Researcher: The target is a short-chain dehydrogenase/reductase from Pentapetalae: MVGGLKPGFGAYAASKAAVETMVKILAKELKGTAITANCVAPGPIATEMFFNGKTEEMVQKVIDESPLSRLGETKDVAPFVGFLATDASEWINGQVIRVNGGYC

The starting design is an 80-residue minibinder: HHHAAMGEIIRLPGRPTEELRAAAVRAADEGDEELAARVKRRLRRNVQFVLKRDLSESEKDEFVDQAFDEIVEYYQRRRQ

Predicted structure:
Amino acid sequence: MVGGLKPGFGAYAASKAAVETMVKILAKELKGTAITANCVAPGPIATEMFFNGKTEEMVQKVIDESPLSRLGETKDVAPFVGFLATDASEWINGQVIRVNGGYC
Amino acid sequence: HHHAAMGEIIRLPGRPTEELRAAAVRAADEGDEELAARVKRRLRRNVQFVLKRDLSESEKDEFVDQAFDEIVEYYQRRRQ
């Protein structure tokens, strides 16, 4: 999410900001319920949708750009989502959390 | 070309989530596969909003299993 702007990037950036704002507002609206509201942004995950329409070169470029030199898997993200459902994480509220191996 | 999933919002179960958590631990303790499946279906419904566009049905199931396991492990460790 860092770097220069290009045509169409404004709509993408505005959509991201809207999600961040919505999560903050939702957390405030849940006051008194003991329910937290967060968003997880997982980066590139080895899924059917990720591979669809991509050449091996395109996939390798994503891997090369990943600091951990691999695509993520559901097991890299799902346990964190589970943790967010426990009371150990209740101080994490209203956040957009990147869980992406540093892909950013 | 960005791979970040925009619009993913995780809204955990409604109020209170204590029932979901307690059911998950009980299912694991008792080996109650029907209760576990019911808890996983509820968890799947709650995270489906986030997962709708990025995961196949089997990938969603795998994701939910992995999230369920974490919930169970957390609460099992807290039993004293």
């Amino acid at each position: 999410m860092v770097g220069g702007l290009k045509p169409g990037f404004g709509a993408y950036a505005a959509s991201k900001a809207a999600v961040e704002t919505m999560v903050k507002i939702l957390a405030k609206e849940l006051k008194g319920t003991a329910i937290t509201a967060n968003c997880v942004a997982p980066g590139p995950i080895a899924t059917e949708m990720f591979f669809n329409g991509k050449t091996e070169e395109m996939v390798q470029k994503v891997i090369d750009e990943s600091p951990l030199s691999r695509l993520g898997e559901t097991k890299d993200v799902a346990p964190f989502v589970g943790f967010l459902a426990t009371d150990a994480s209740e101080w994490i509220n209203g956040q957009v959390i990147r869980v992406n191996g540093g892909y950013c | 070309h960005h791979h970040a999933a925009m619009g993913e919002i995780i809204r955990l179960p409604g109020r209170p989530t204590e029932e979901l958590r307690a059911a998950a631990v009980r299912a694991a303790d008792e080996g109650d596969e029907e209760l576990a499946a019911r808890v996983k279906r509820r968890l799947r419904r709650n995270v489906q909003f986030v997962l709708k566009r990025d995961l196949s049905e089997s990938e969603k199931d795998e994701f939910v299993d992995q999230a369920f396991d974490e919930i169970v492990e957390y609460y099992q460790r807290r039993r004293q």

Where do they meet?

Modeller: A binder strand pairs with target Asn38, while the binder's third helix lies along the target from Thr74 to Ala88. All structures and outcomes here are computed, with no binder made or measured. Each variant is compared with the parent, the best design so far.

Researcher: Binder Asp54 hydrogen-bonds through its backbone to target Thr47, and binder Phe63 rests against target Thr74, Val77, Ala78 and Val81. Is the effect of Asp54Ser/Phe63Asn on affinity positive, negative or null?

Modeller: Strongly negative, as predicted, and no reliable pose emerges. Polar asparagine probably suits that greasy patch poorly, though either mutation could contribute.

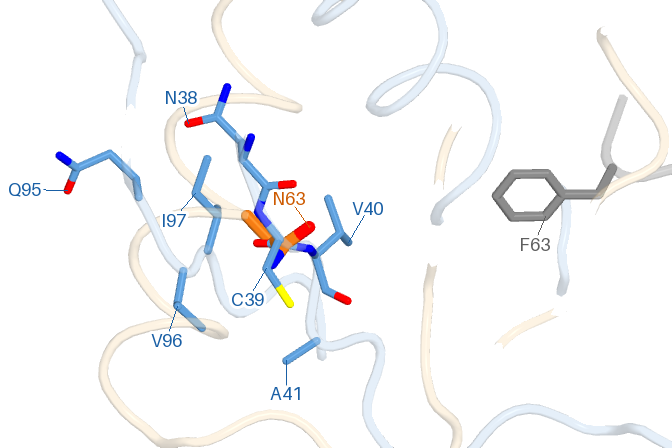
Phe63Asn laid onto the parent's pose near target Asn38 to Ala41 and Val96, with the old side chain gray, the new orange and target residues blue. Only one of the repeated predictions is pictured each time, with dashes for its possible hydrogen bonds; a bond that most other predictions lack is treated as absent in the text.

Researcher: At the same positions, does Asp54Thr/Phe63Leu cost us any binding?

Modeller: Yes, predicted binding is lost, and the pose is uncertain. Leucine is hydrophobic but may cover the patch less fully than phenylalanine.

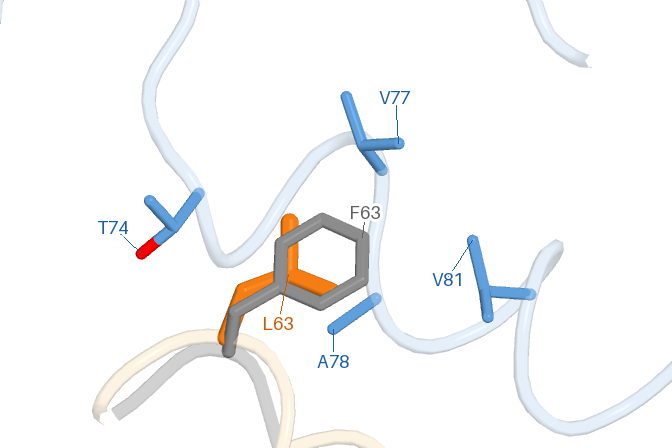
Phe63Leu with target Thr74, Val77, Ala78 and Val81.

Researcher: Binder Arg53, in a loop, grazes target Met49. Is it correct that Arg53Phe outperforms the parent?

Modeller: Incorrect; predicted binding is on par, so the parent stays. The ring only brushes target Ile45 and Thr47, and contacts gained and lost in a shifted pose seem to cancel.

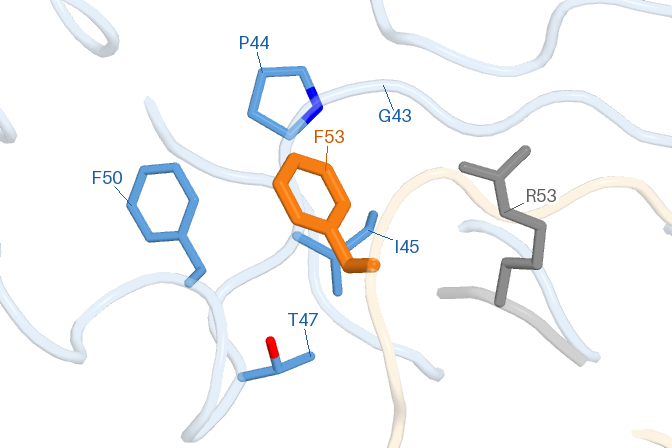
Arg53Phe near target Ile45, Thr47 and Phe50, with the parent laid onto the new pose.

Researcher: Binder His3 touches target Tyr103. Is His3Ser positive, negative or null for affinity?

Modeller: Null in the prediction, and it is not kept. The pose moves and serine finds no lasting partner, suggesting the histidine contact adds little.

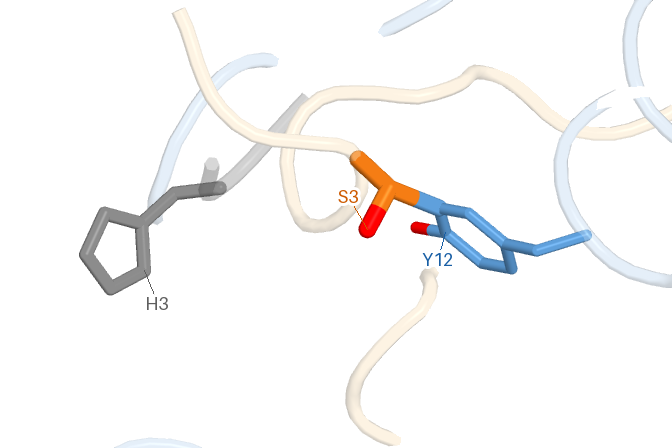
His3Ser near target Tyr12, with the parent laid onto the new pose.

Researcher: Binder Met6 grazes target Val19, while binder Tyr75 touches target Thr86 and hydrogen-bonds to Asp87's backbone. Does Met6Gln/Tyr75Leu cost anything?

Modeller: Yes, modelled binding falls, with no dependable pose. Leucine lacks tyrosine's hydrogen-bonding hydroxyl, which is one possible cause.

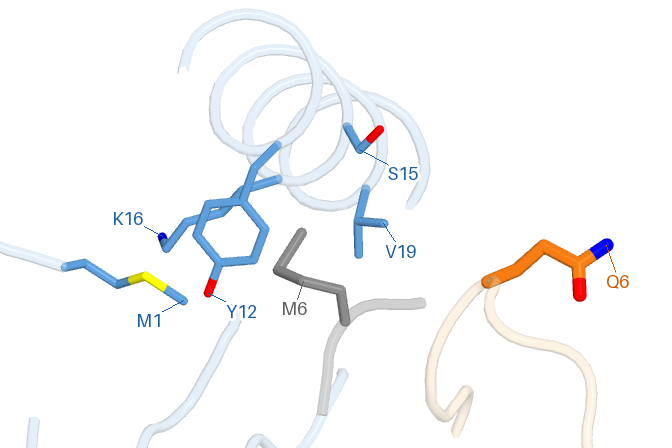
Met6Gln laid onto the parent's pose near target Tyr12, Lys16 and Val19.

Researcher: On the binder strand, Ile9 skims target Val19, Asn38 and Cys39, and Leu12 skims target Ile35 and Ala85. Is it correct that Ile9Gln/Leu12Tyr beats the parent?

Modeller: Incorrect; computed binding is level, and the parent stays. In a shifted pose, the tyrosine meets target Leu26, the glutamine has no stable contact, and binder Arg78 loses its salt bridge to target Asp87. These changes may offset each other.

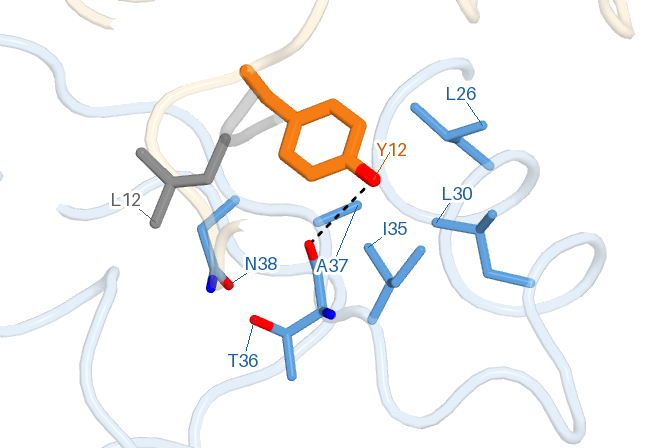
Leu12Tyr near target Leu26, Leu30 and Ile35, with the parent laid onto the new pose.

Researcher: Binder Glu59 touches target Thr47 and hydrogen-bonds to the backbone of like-charged Glu48. Binder Phe63 covers its hydrophobic patch. Is Glu59Tyr/Phe63Trp positive, negative or null?

Modeller: Strongly negative for predicted affinity, with the pose unresolved. Tryptophan may be too bulky, and losing the glutamate's hydrogen bond may outweigh any relief from repulsion.

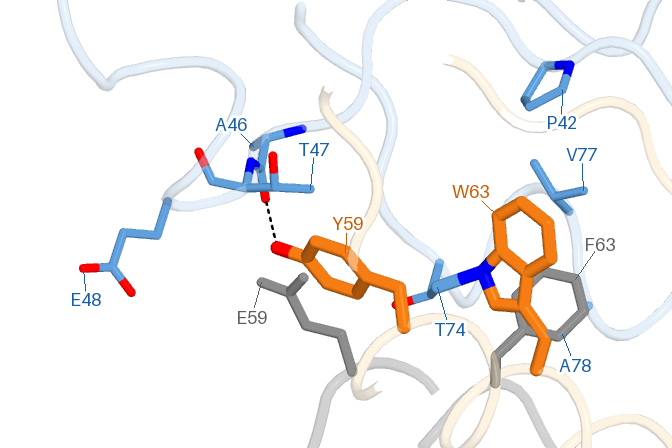
Glu59Tyr/Phe63Trp with target Thr47, Glu48, Thr74 and Val77.

Researcher: Binder Glu70 lies against target Pro79, Gly82 and Phe83, and binder Leu12 has only its light contacts. Does Leu12Glu/Glu70Asp cost us binding?

Modeller: Yes, a large loss is predicted, without a trustworthy pose. Aspartate may reach less of the target helix, or a new charge may sit badly among nonpolar neighbours.

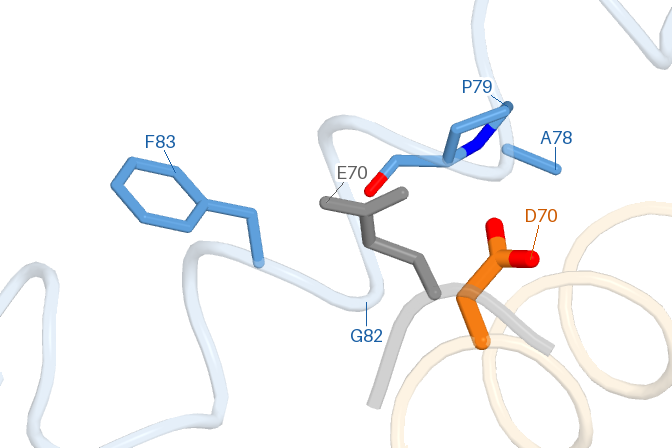
Glu70Asp with target Ala78, Pro79, Gly82 and Phe83.

Researcher: Binder Glu62 brushes target Thr74, and binder Tyr75 engages target Thr86 and Asp87. Is it correct that Glu62Thr/Tyr75Lys outperforms the parent?

Modeller: Incorrect; it is predicted to underperform, and its placement is unclear. Both variants replacing Tyr75 suffer, hinting that its ring and hydroxyl matter, though neither isolates it.

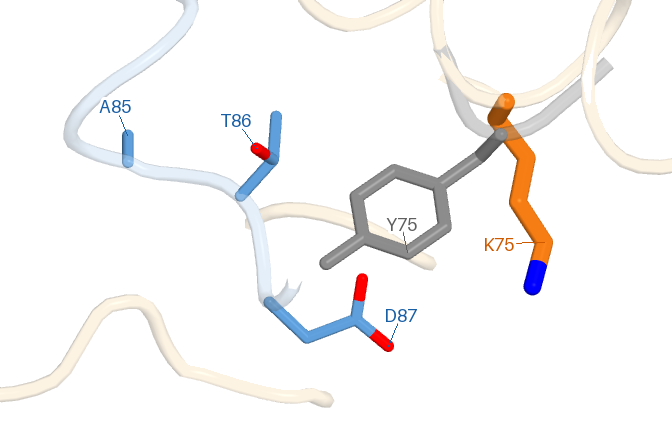
Tyr75Lys with target Ala85, Thr86 and Asp87.

Researcher: Binder Glu8 rests on target Pro42. Is Glu8Asp positive, negative or null?

Modeller: Null for expected affinity, so it is not kept. The pose shifts and the shorter side chain holds no contact, so that packing probably contributes little here.

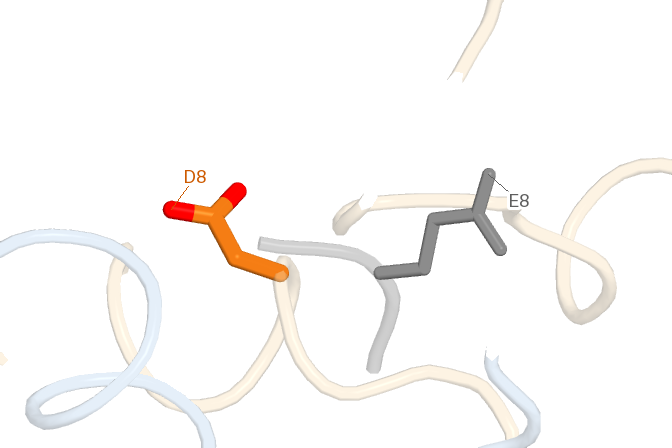
Glu8Asp with the parent laid onto the new pose and no target residue close enough to draw.

Researcher: Val47, on the binder's second strand, just reaches target Val81. Does Val47Ile cost anything?

Modeller: No, it gains predicted binding and becomes the parent. Isoleucine settles against target Val81, its extra carbon probably filling a hydrophobic gap, although binder Gln66 loses touch with target Ala78.

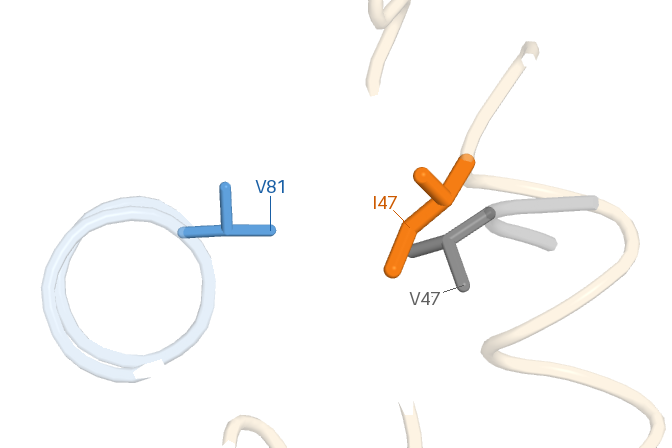
Val47Ile with target Val81.

Researcher: In this parent, binder Arg11 grazes target Asn38 and Cys39, and binder Leu12 pairs backbones with target Asn38. Is it correct that Arg11Val/Leu12Gln does better?

Modeller: Correct; it is predicted to outperform the parent, and both mutations carry forward. The pose shifts, and the valine takes over the backbone pairing while nestling against target Val81, Leu84 and Ala85. The glutamine meets target Leu30. That nonpolar patch plausibly suits valine better than arginine, but neither mutation is isolated.

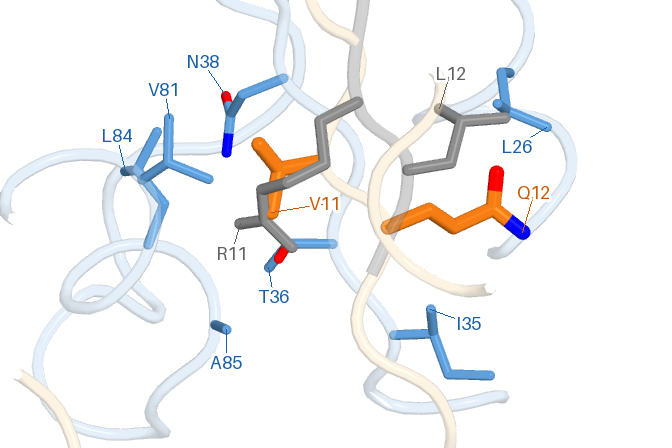
Arg11Val/Leu12Gln near target Asn38, Val81, Leu84 and Ala85, with the parent laid onto the new pose.

Researcher: Binder Val11 occupies that patch, and Pro16, in the binder's first helix, has no regular target contact. Is Val11Phe/Pro16Ala positive, negative or null?

Modeller: Positive for computed affinity, making it the parent. Phenylalanine keeps valine's partners and alanine gains none, so the contacts alone don't explain it. The ring may fill the patch better, or alanine may steady the helix.

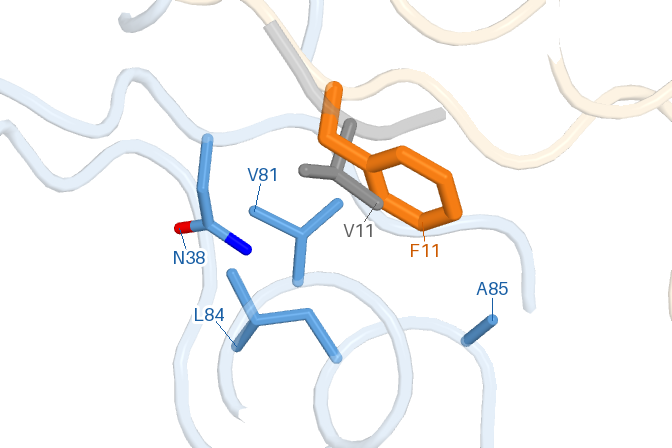
Val11Phe with target Asn38, Val81, Leu84 and Ala85.

Researcher: Binder Ile10 and Val50 both lean on target Val19. Does Ile10Arg/Val50Leu cost us binding?

Modeller: Yes, predicted binding drops. Arginine only skims target Leu26, Asn38 and Cys39, leucine makes no lasting contact, and binder Arg21 loses its packing against target Thr86 and Asp87. Uncovering the target's hydrophobic Val19 is a likely cause.

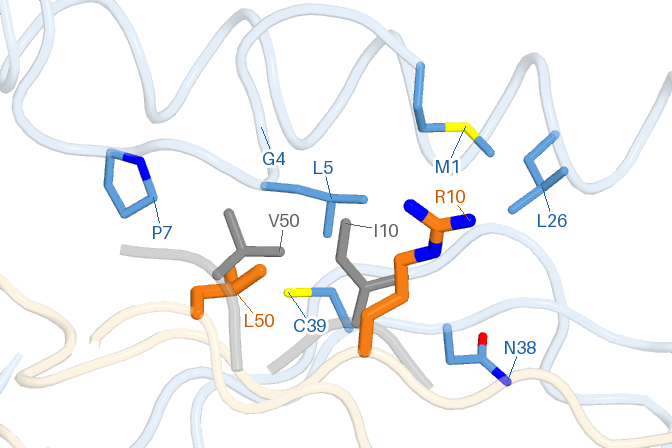
Ile10Arg/Val50Leu with target Leu5, Leu26, Asn38 and Cys39.

Researcher: Pro13, on the binder's first strand, sits against target Ile35 and Thr36. Is it correct that Pro13Gly outperforms the parent?

Modeller: Correct, by a wide predicted margin, and it becomes the parent. Glycine pairs backbones with target Thr36. Proline has no backbone NH to donate, so replacing it probably lets the strand pairing extend. The binder's N-terminal loop also engages: Ala4 meets target Val62, Ala5 meets target Gly43, and Met6 pairs backbones with that glycine.

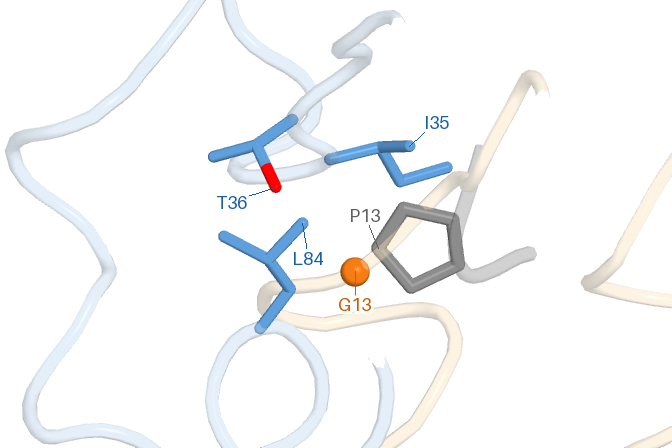
Pro13Gly with target Ile35, Thr36 and Leu84.

Researcher: Binder Ile9 pairs backbones with target Val40. Is Ile9Trp positive, negative or null?

Modeller: Strongly negative for modelled affinity. The pairing disappears, and tryptophan merely brushes target Cys39 to Pro42. Binder Met6 loses target Gly43 and Ile45, and binder Ile10 loses target Val23. The bulky ring probably pries the strand away.

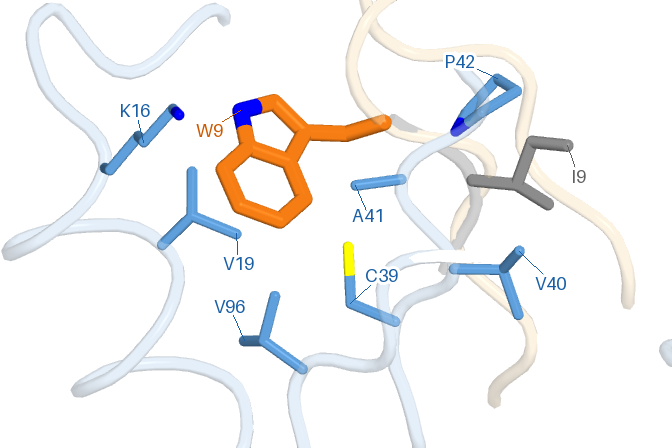
Ile9Trp near target Cys39 to Pro42, with the parent laid onto the new pose.

Researcher: Binder Glu8 now touches target Lys16, Cys39, Ala41 and like-charged Glu20, next to binder Ile9's pairing. Does Glu8Leu/Ile9Leu cost anything?

Modeller: Yes, predicted binding falls steeply. Binder Leu8 meets target Val19 and Cys39, and binder Leu9 keeps the pairing, but the N-terminal loop releases target Val62 and Gly43. Those losses may explain the fall, whichever mutation causes them.

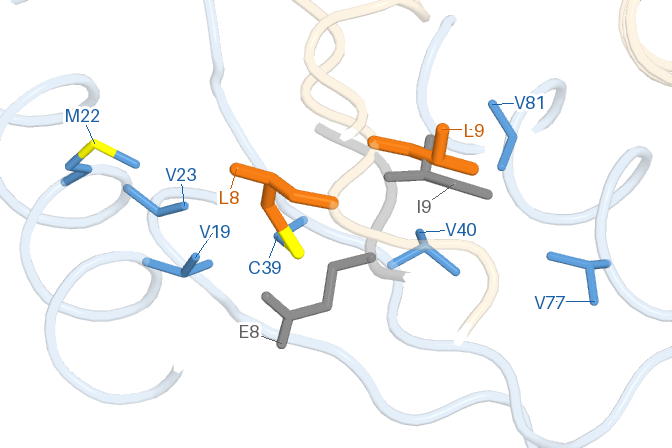
Glu8Leu/Ile9Leu with target Val19, Cys39 and Val40.

Researcher: Binder Glu8 has those same partners in the parent, and binder Glu70 touches target Pro79 and Gly82. Is it correct that Glu8Tyr/Glu70Val binds better?

Modeller: Incorrect; it is predicted to underperform. Tyrosine hydrogen-bonds to target Glu20 and valine keeps the old packing, yet the loop again releases target Val62 and Gly43. Local gains apparently fail to compensate.

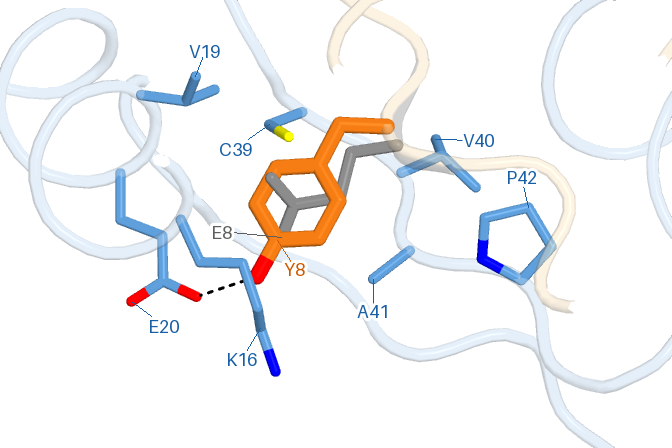
Glu8Tyr with target Lys16, Val19, Glu20, Cys39 and Ala41.

Researcher: Which design ranks highest overall?

Modeller: Arg11Phe/Leu12Gln/Pro13Gly/Pro16Ala/Val47Ile, predicted to bind far better than the start, with a confidently modelled interface: HHHAAMGEIIFQGGRATEELRAAAVRAADEGDEELAARVKRRLRRNIQFVLKRDLSESEKDEFVDQAFDEIVEYYQRRRQ

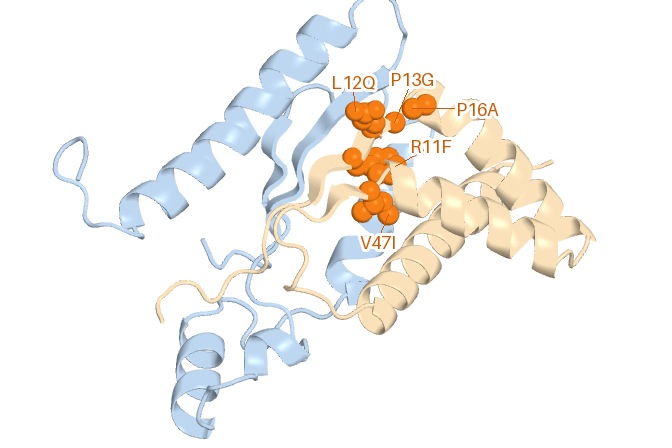
The final complex, with the target pale blue, the binder pale orange and side chains differing from the start as orange spheres.

Researcher: What does this target want from a binder?

Modeller: The predictions favor extended backbone pairing, with binder residues 6, 9, 11, 13 and 15 meeting target Gly43, Val40, Asn38, Thr36 and Ala34, and with glycine in place of proline at 13. They also favor hydrophobic side chains: binder Phe11 on target Val81, Leu84 and Ala85, binder Ile47 on target Val81, and binder Ile10 and Val50 on target Val19. On the binder's third helix, they favor keeping aromatic Phe63, the long Glu70 and hydrogen-bonding Tyr75. Of these preferences, only Gly13 and Ile47 rest on single mutations.

Once the strand is paired, the predictions disfavor tryptophan at binder position 9 and the double variants putting leucine or tyrosine at 8. Removing a like-charge pair or adding a hydrogen bond is not enough when the binder's N-terminal loop loses its hold.